# A helical minibinder against an arthropod thymidine kinase

The starting design is an 80-residue minibinder that rests its first, third and fourth helices against an arthropod thymidine kinase. All structures and binding effects described here are computed predictions, not experimental findings.

Target sequence: MLDFANKIVCPSQTKGHIQIIFGPMFSGKTTELIRRLRKYQIANHKCLIIKYSHDTRYSEKEISTHDRQTLDAISVATLSHLKNQAENYSVIGIDEGQFFPDVVGFSEEMANIGKIVIVAALDGTYQRKGFSNTLQLVPLAESVIKLTSVCMLCFEDASYTKRIGNETELEVIGGTDKYMAVCRSCYESSSTEPVQVDKLSVSNNIGL

Starting binder: GMTRAEKMLQASRILLRFLERHPSPGNRRRAERIRELLRRFDRADPAGQEAVAREMLEVLRSAAADYGSNPAFIRHLFRN

Helices 1 and 3 cover a hydrophobic surface formed by the target's Phe26, Val150, Met152 and Phe155, while binder Arg4 and Lys7 form salt bridges with target Glu156 and Asp157. Helix 4 and the binder's last residue make backbone hydrogen bonds along the target segment from Phe26 to Thr30. Each variant is made from, and compared with, the best design so far, called the parent.

## 1. M8R

Binder Met8, in helix 1, lies against target Val150 and Phe155. For M8R, predicted binding to the target is lower, and the parent stays. The variant has no reliable modelled pose, but a charged guanidinium group is probably a poor partner for these nonpolar side chains.

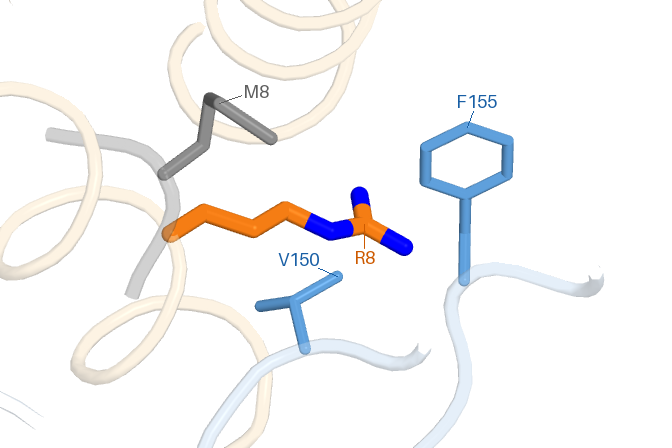
M8R beside target Val150 and Phe155, with the old side chain gray, the new one orange and target residues blue. Here and below, any dashes link polar atoms that lie close in one sampled model; some don't hold up in repeat predictions, and the text doesn't count them.

## 2. R21L, I74P and F78A

Binder Arg21, in helix 1, has no steady target contact. In helix 4, Ile74 touches target Tyr179, and Phe78 nestles among target Met25, Leu122, Thr161 and Tyr179. Engineered into the parent, these changes loosen predicted binding and are dropped. No dependable pose emerges. Proline may distort helix 4, although its effect cannot be separated from the others.

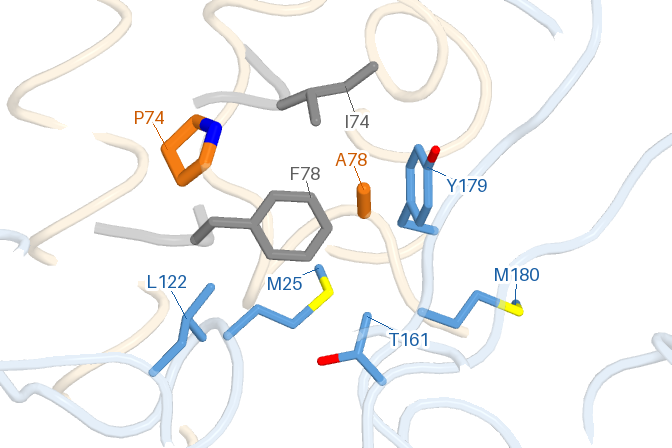
F78A and I74P laid onto the parent's pose, with target Met25, Leu122, Thr161, Tyr179 and Met180.

## 3. A11M

Binder Ala11, in helix 1, meets target Phe26. Relative to the parent, A11M greatly improves predicted binding, and it is carried forward.

Methionine keeps that contact and extends to target Ser149 and Val150. Its flexible, unbranched chain probably fills space that alanine leaves empty. Elsewhere, binder Glu50 and Arg54 gain hydrogen bonds to the backbone of target Ser203 and Val197, respectively, and Arg54 also meets target Leu200. Binder Arg79 loses its salt bridge to target Glu96.

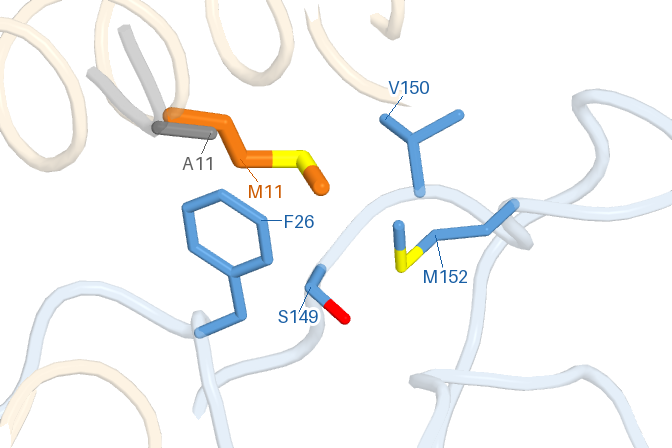
A11M with target Phe26, Ser149, Val150 and Met152.

## 4. M11W, L77W and F78I

Binder Met11 spans target Phe26, Ser149 and Val150. In helix 4, Leu77 touches target Met25 and Phe26, and Phe78 occupies the site beside target Leu122. Set against the parent, the variant is predicted to be a far weaker binder and is discarded. It cannot be placed with confidence. Two bulky indoles near target Phe26 may crowd the interface, but no single change can be blamed.

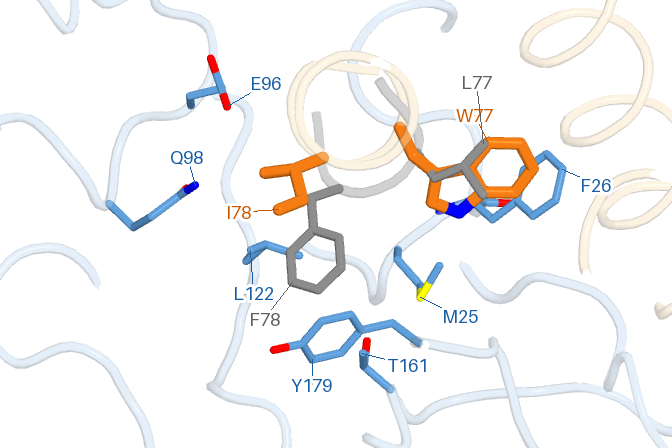
F78I and L77W laid onto the parent's pose, with target residues including Met25, Phe26, Leu122 and Tyr179.

## 5. Y67N

Binder Tyr67, in helix 3, makes no lasting contact with the target. Compared with the parent, Y67N produces tighter predicted binding and is kept alongside A11M.

Asparagine has no steady partner either. The hydrogen bonds from binder Glu50 and Arg54 disappear, as does the contact between binder Gln10 and target Gly28. The contacts do not explain the improvement.

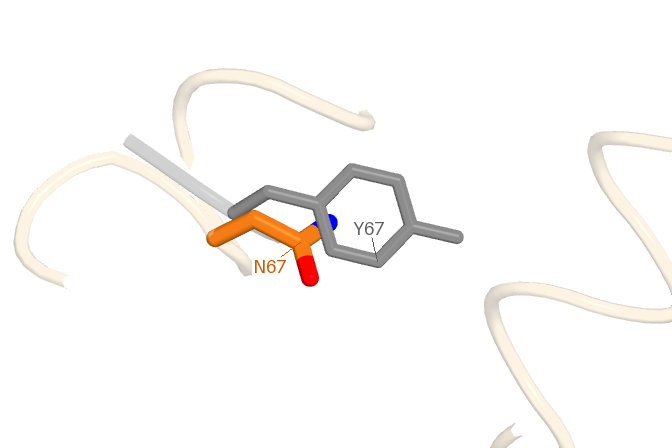
Y67N, with no target residue close enough to be drawn.

## 6. R54F

Binder Arg54, in helix 3, now leans on target Phe155. With R54F, the computed affinity falls, so arginine remains.

The new ring touches target Phe155 and Val197, while binder Arg4 loses its packing against target Glu156. An added hydrophobic contact is not enough here, perhaps because a flexible, charged residue better suits the edge of this patch.

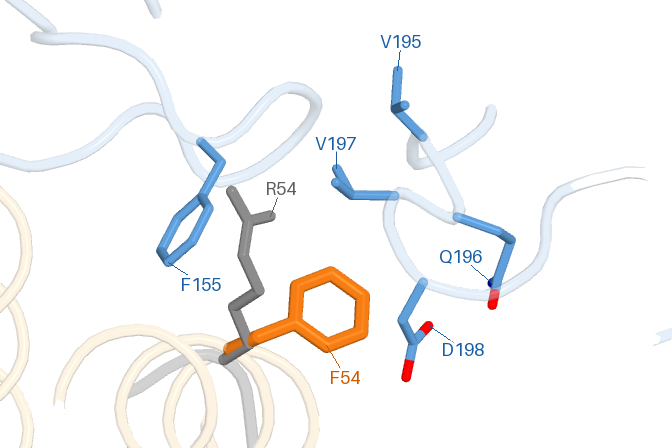
R54F with target Phe155, Val195, Gln196, Val197 and Asp198.

## 7. A53F

Binder Ala53, in helix 3, also adjoins target Phe155. For A53F, modelled binding is lower, and the parent is retained.

Phenylalanine keeps the contact and reaches target Ile206. However, binder Arg54 shifts from target Phe155 to Val197, binder Arg61 loses its hydrogen bond to the backbone of target Leu153, and binder Ser69 no longer rests on target Thr176. The larger side chain may disturb how helix 3 sits.

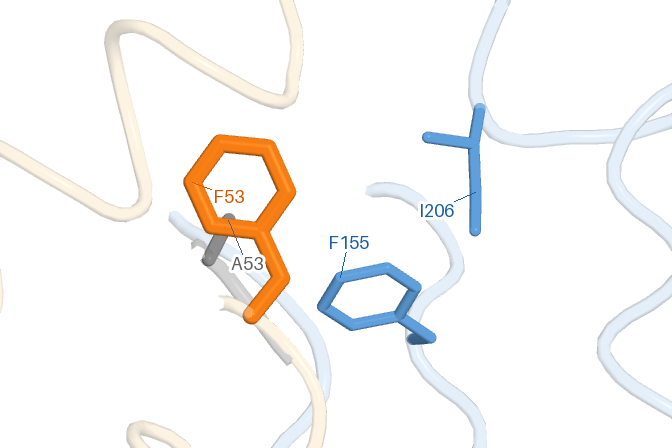
A53F with target Phe155 and Ile206.

## 8. R79M

Binder Arg79, in helix 4, lies against target Asp95 and Glu96 and, in this parent, again forms a salt bridge with Glu96. Its backbone bonds to target Thr30. Introduced into the parent, R79M loosens predicted binding and is set aside.

Methionine preserves the backbone hydrogen bond and touches target Glu96, but the salt bridge and the Asp95 contact are gone. A positive charge likely suits this acidic spot better.

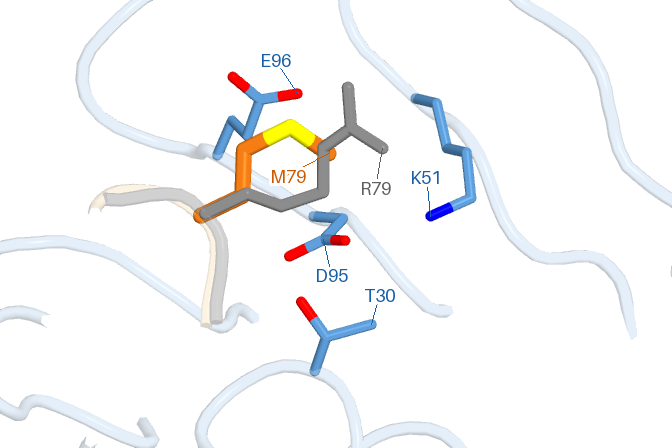
R79M with target Thr30, Lys51, Asp95 and Glu96.

## 9. K7M, M11W and L77M

Binder Lys7, in helix 1, hydrogen-bonds to target Thr148, touches Val150 and pairs with Asp157. Binder Met11 and Leu77 both contact target Phe26. The variant sharply reduces predicted binding relative to the parent and goes no further.

Its pose is uncertain. Methionine cannot replace lysine's salt bridge, and tryptophan may be too large at position 11. Both variants carrying M11W fare badly, though neither isolates it.

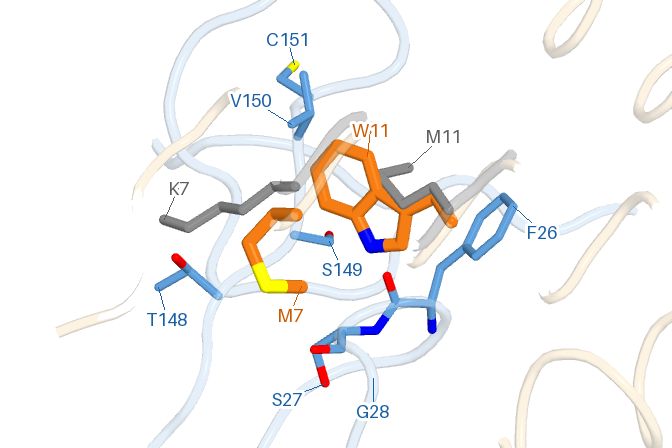
M11W and K7M laid onto the parent's pose, with target residues including Phe26, Thr148, Ser149 and Val150.

## 10. M11R, A65Y and S69T

Binder Met11 sits against target Phe26, Ser149 and Val150. Binder Ala65, in helix 3, bonds through its backbone to target Lys178, and Ser69, in the following loop, touches target Thr176. Set against the parent, this variant is a much weaker predicted binder and is not kept.

No trustworthy pose is available. Burying arginine's charge in a largely nonpolar site is a plausible cause, but the other changes may contribute.

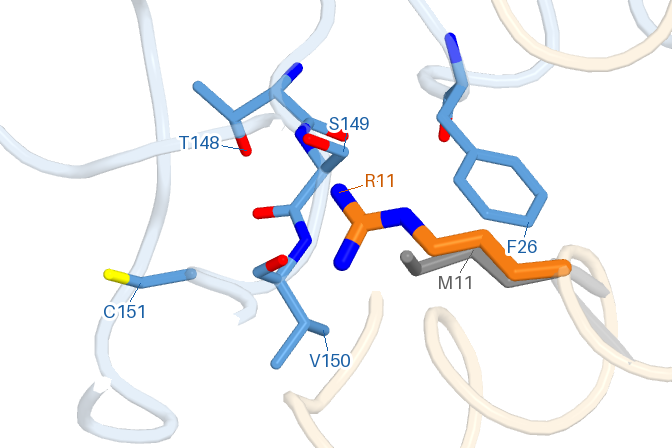
M11R laid onto the parent's pose, with target Phe26, Thr148, Ser149, Val150 and Cys151.

## 11. L38M, A64N and L77A

Binder Leu38, in helix 2, has no steady target contact, and Ala64, in helix 3, only grazes target Met152 and Lys178. Binder Leu77 touches target Met25 and Phe26, sharing a backbone hydrogen bond with the latter. Together the changes produce tighter predicted binding, and all three pass into the new parent.

Binder Asn64 rests on target Met152 and hydrogen-bonds to the backbone of target Tyr179. In the binder, Ala77 retains leucine's partners and Met38 still has none. Binder Phe73 now reaches target Phe26 and binder Ser69 meets target Lys178, while binder Lys7 leaves target Val150. The new hydrogen bond may help, and alanine may make room for Phe73, but the credit belongs to the set.

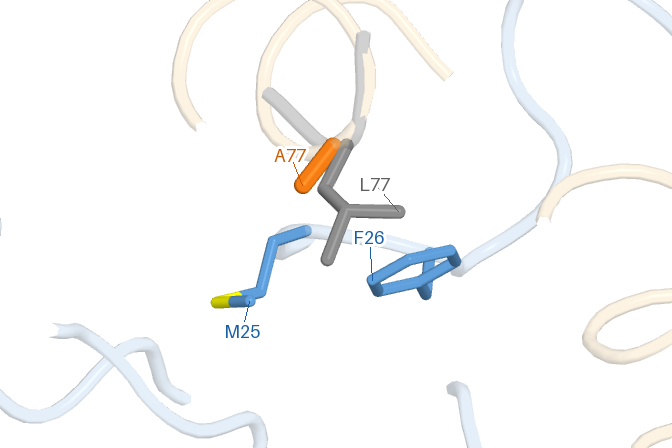
L77A with target Met25 and Phe26.

## 12. L57Q, R61P and I74V

In helix 3, binder Leu57 covers target Met152 and Phe155, while binder Arg61 bonds to the backbone of target Met152 and touches Pro194. Binder Ile74 meets target Tyr179. With these changes, predicted affinity falls steeply, and the parent stands.

The variant has no well-defined pose. Glutamine brings a polar group to a hydrophobic patch, and proline may break helix 3. Either could matter more than the conservative I74V, but none is tested alone.

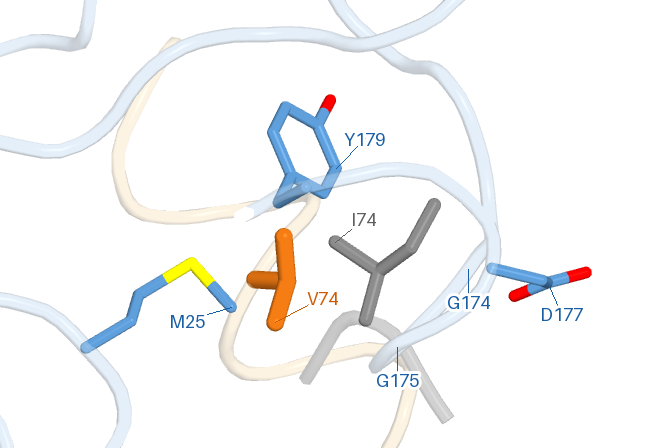
I74V with target Met25, Gly174, Gly175, Asp177 and Tyr179.

## 13. F78A

Binder Phe78 contacts target Met25, Leu122, Thr161 and Tyr179, and its backbone bonds to target Lys29. For F78A, predicted binding is about steady, and the parent keeps phenylalanine.

Alanine retains only the backbone hydrogen bond, so the ring seems to contribute less than its contacts suggest. This points toward I74P or R21L as the trouble in variant 2, although that variant has a different parent.

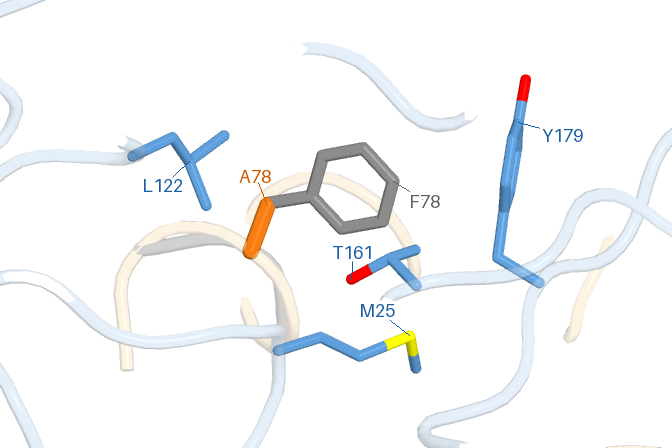
F78A with target Met25, Leu122, Thr161 and Tyr179.

## 14. S69N

The binder's loop residue Ser69 touches target Thr176 and Lys178 and hydrogen-bonds to the Thr176 backbone. Built into the parent, S69N roughly preserves predicted binding and is not adopted. Asparagine keeps only the Lys178 contact, suggesting that the serine's hydrogen bond adds little.

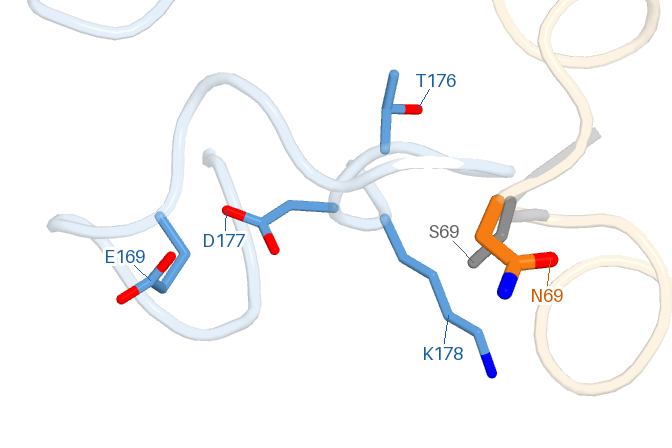
S69N with target Glu169, Thr176, Asp177 and Lys178.

## 15. R17E

Binder Arg17, in helix 1, has no persistent target partner. R17E does essentially nothing to predicted binding, and the parent remains.

Glutamate has no partner either, which probably explains why the charge reversal is tolerated. Elsewhere, binder Ser69 trades its contact with target Lys178 for a hydrogen bond to the backbone of target Asp177.

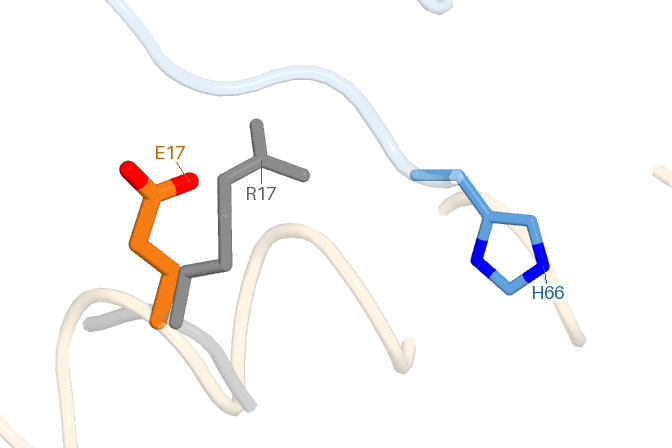
R17E with target His66.

## The final design and what the target favors

The best design is variant 11, which carries A11M, L38M, A64N, Y67N and L77A. It is predicted to bind far better than the start, with a confidently modelled interface.

Final binder: GMTRAEKMLQMSRILLRFLERHPSPGNRRRAERIRELMRRFDRADPAGQEAVAREMLEVLRSANADNGSNPAFIRHAFRN

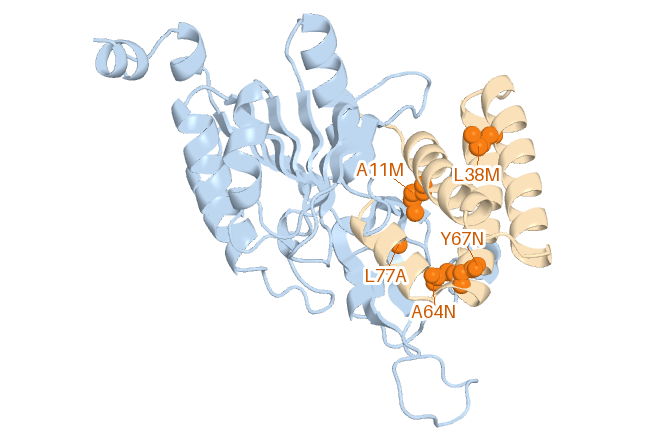
The final complex, with the target pale blue, the binder pale orange and side chains that differ from the start as orange spheres.

The predictions favor well-fitted nonpolar side chains over the target's Phe26, Val150, Met152 and Phe155. Methionine at binder position 11 has the clearest support, methionine is preferred to arginine at 8, and Leu57 probably contributes too. Around this core, they favor binder Arg79 beside target Asp95 and Glu96, and the best design retains the salt bridges of binder Arg4 and Lys7. Binder Asn64 and Ala77 are favored as a set with Met38, and Asn67 for reasons the contacts do not reveal. At binder positions 77 and 78, alanine suffices to keep the backbone hydrogen bonds.

The predictions argue against phenylalanine at binder positions 53 and 54. On the weaker evidence of combined changes, they also discourage tryptophan or arginine at 11, a polar residue at 57, and proline within the contacting helices.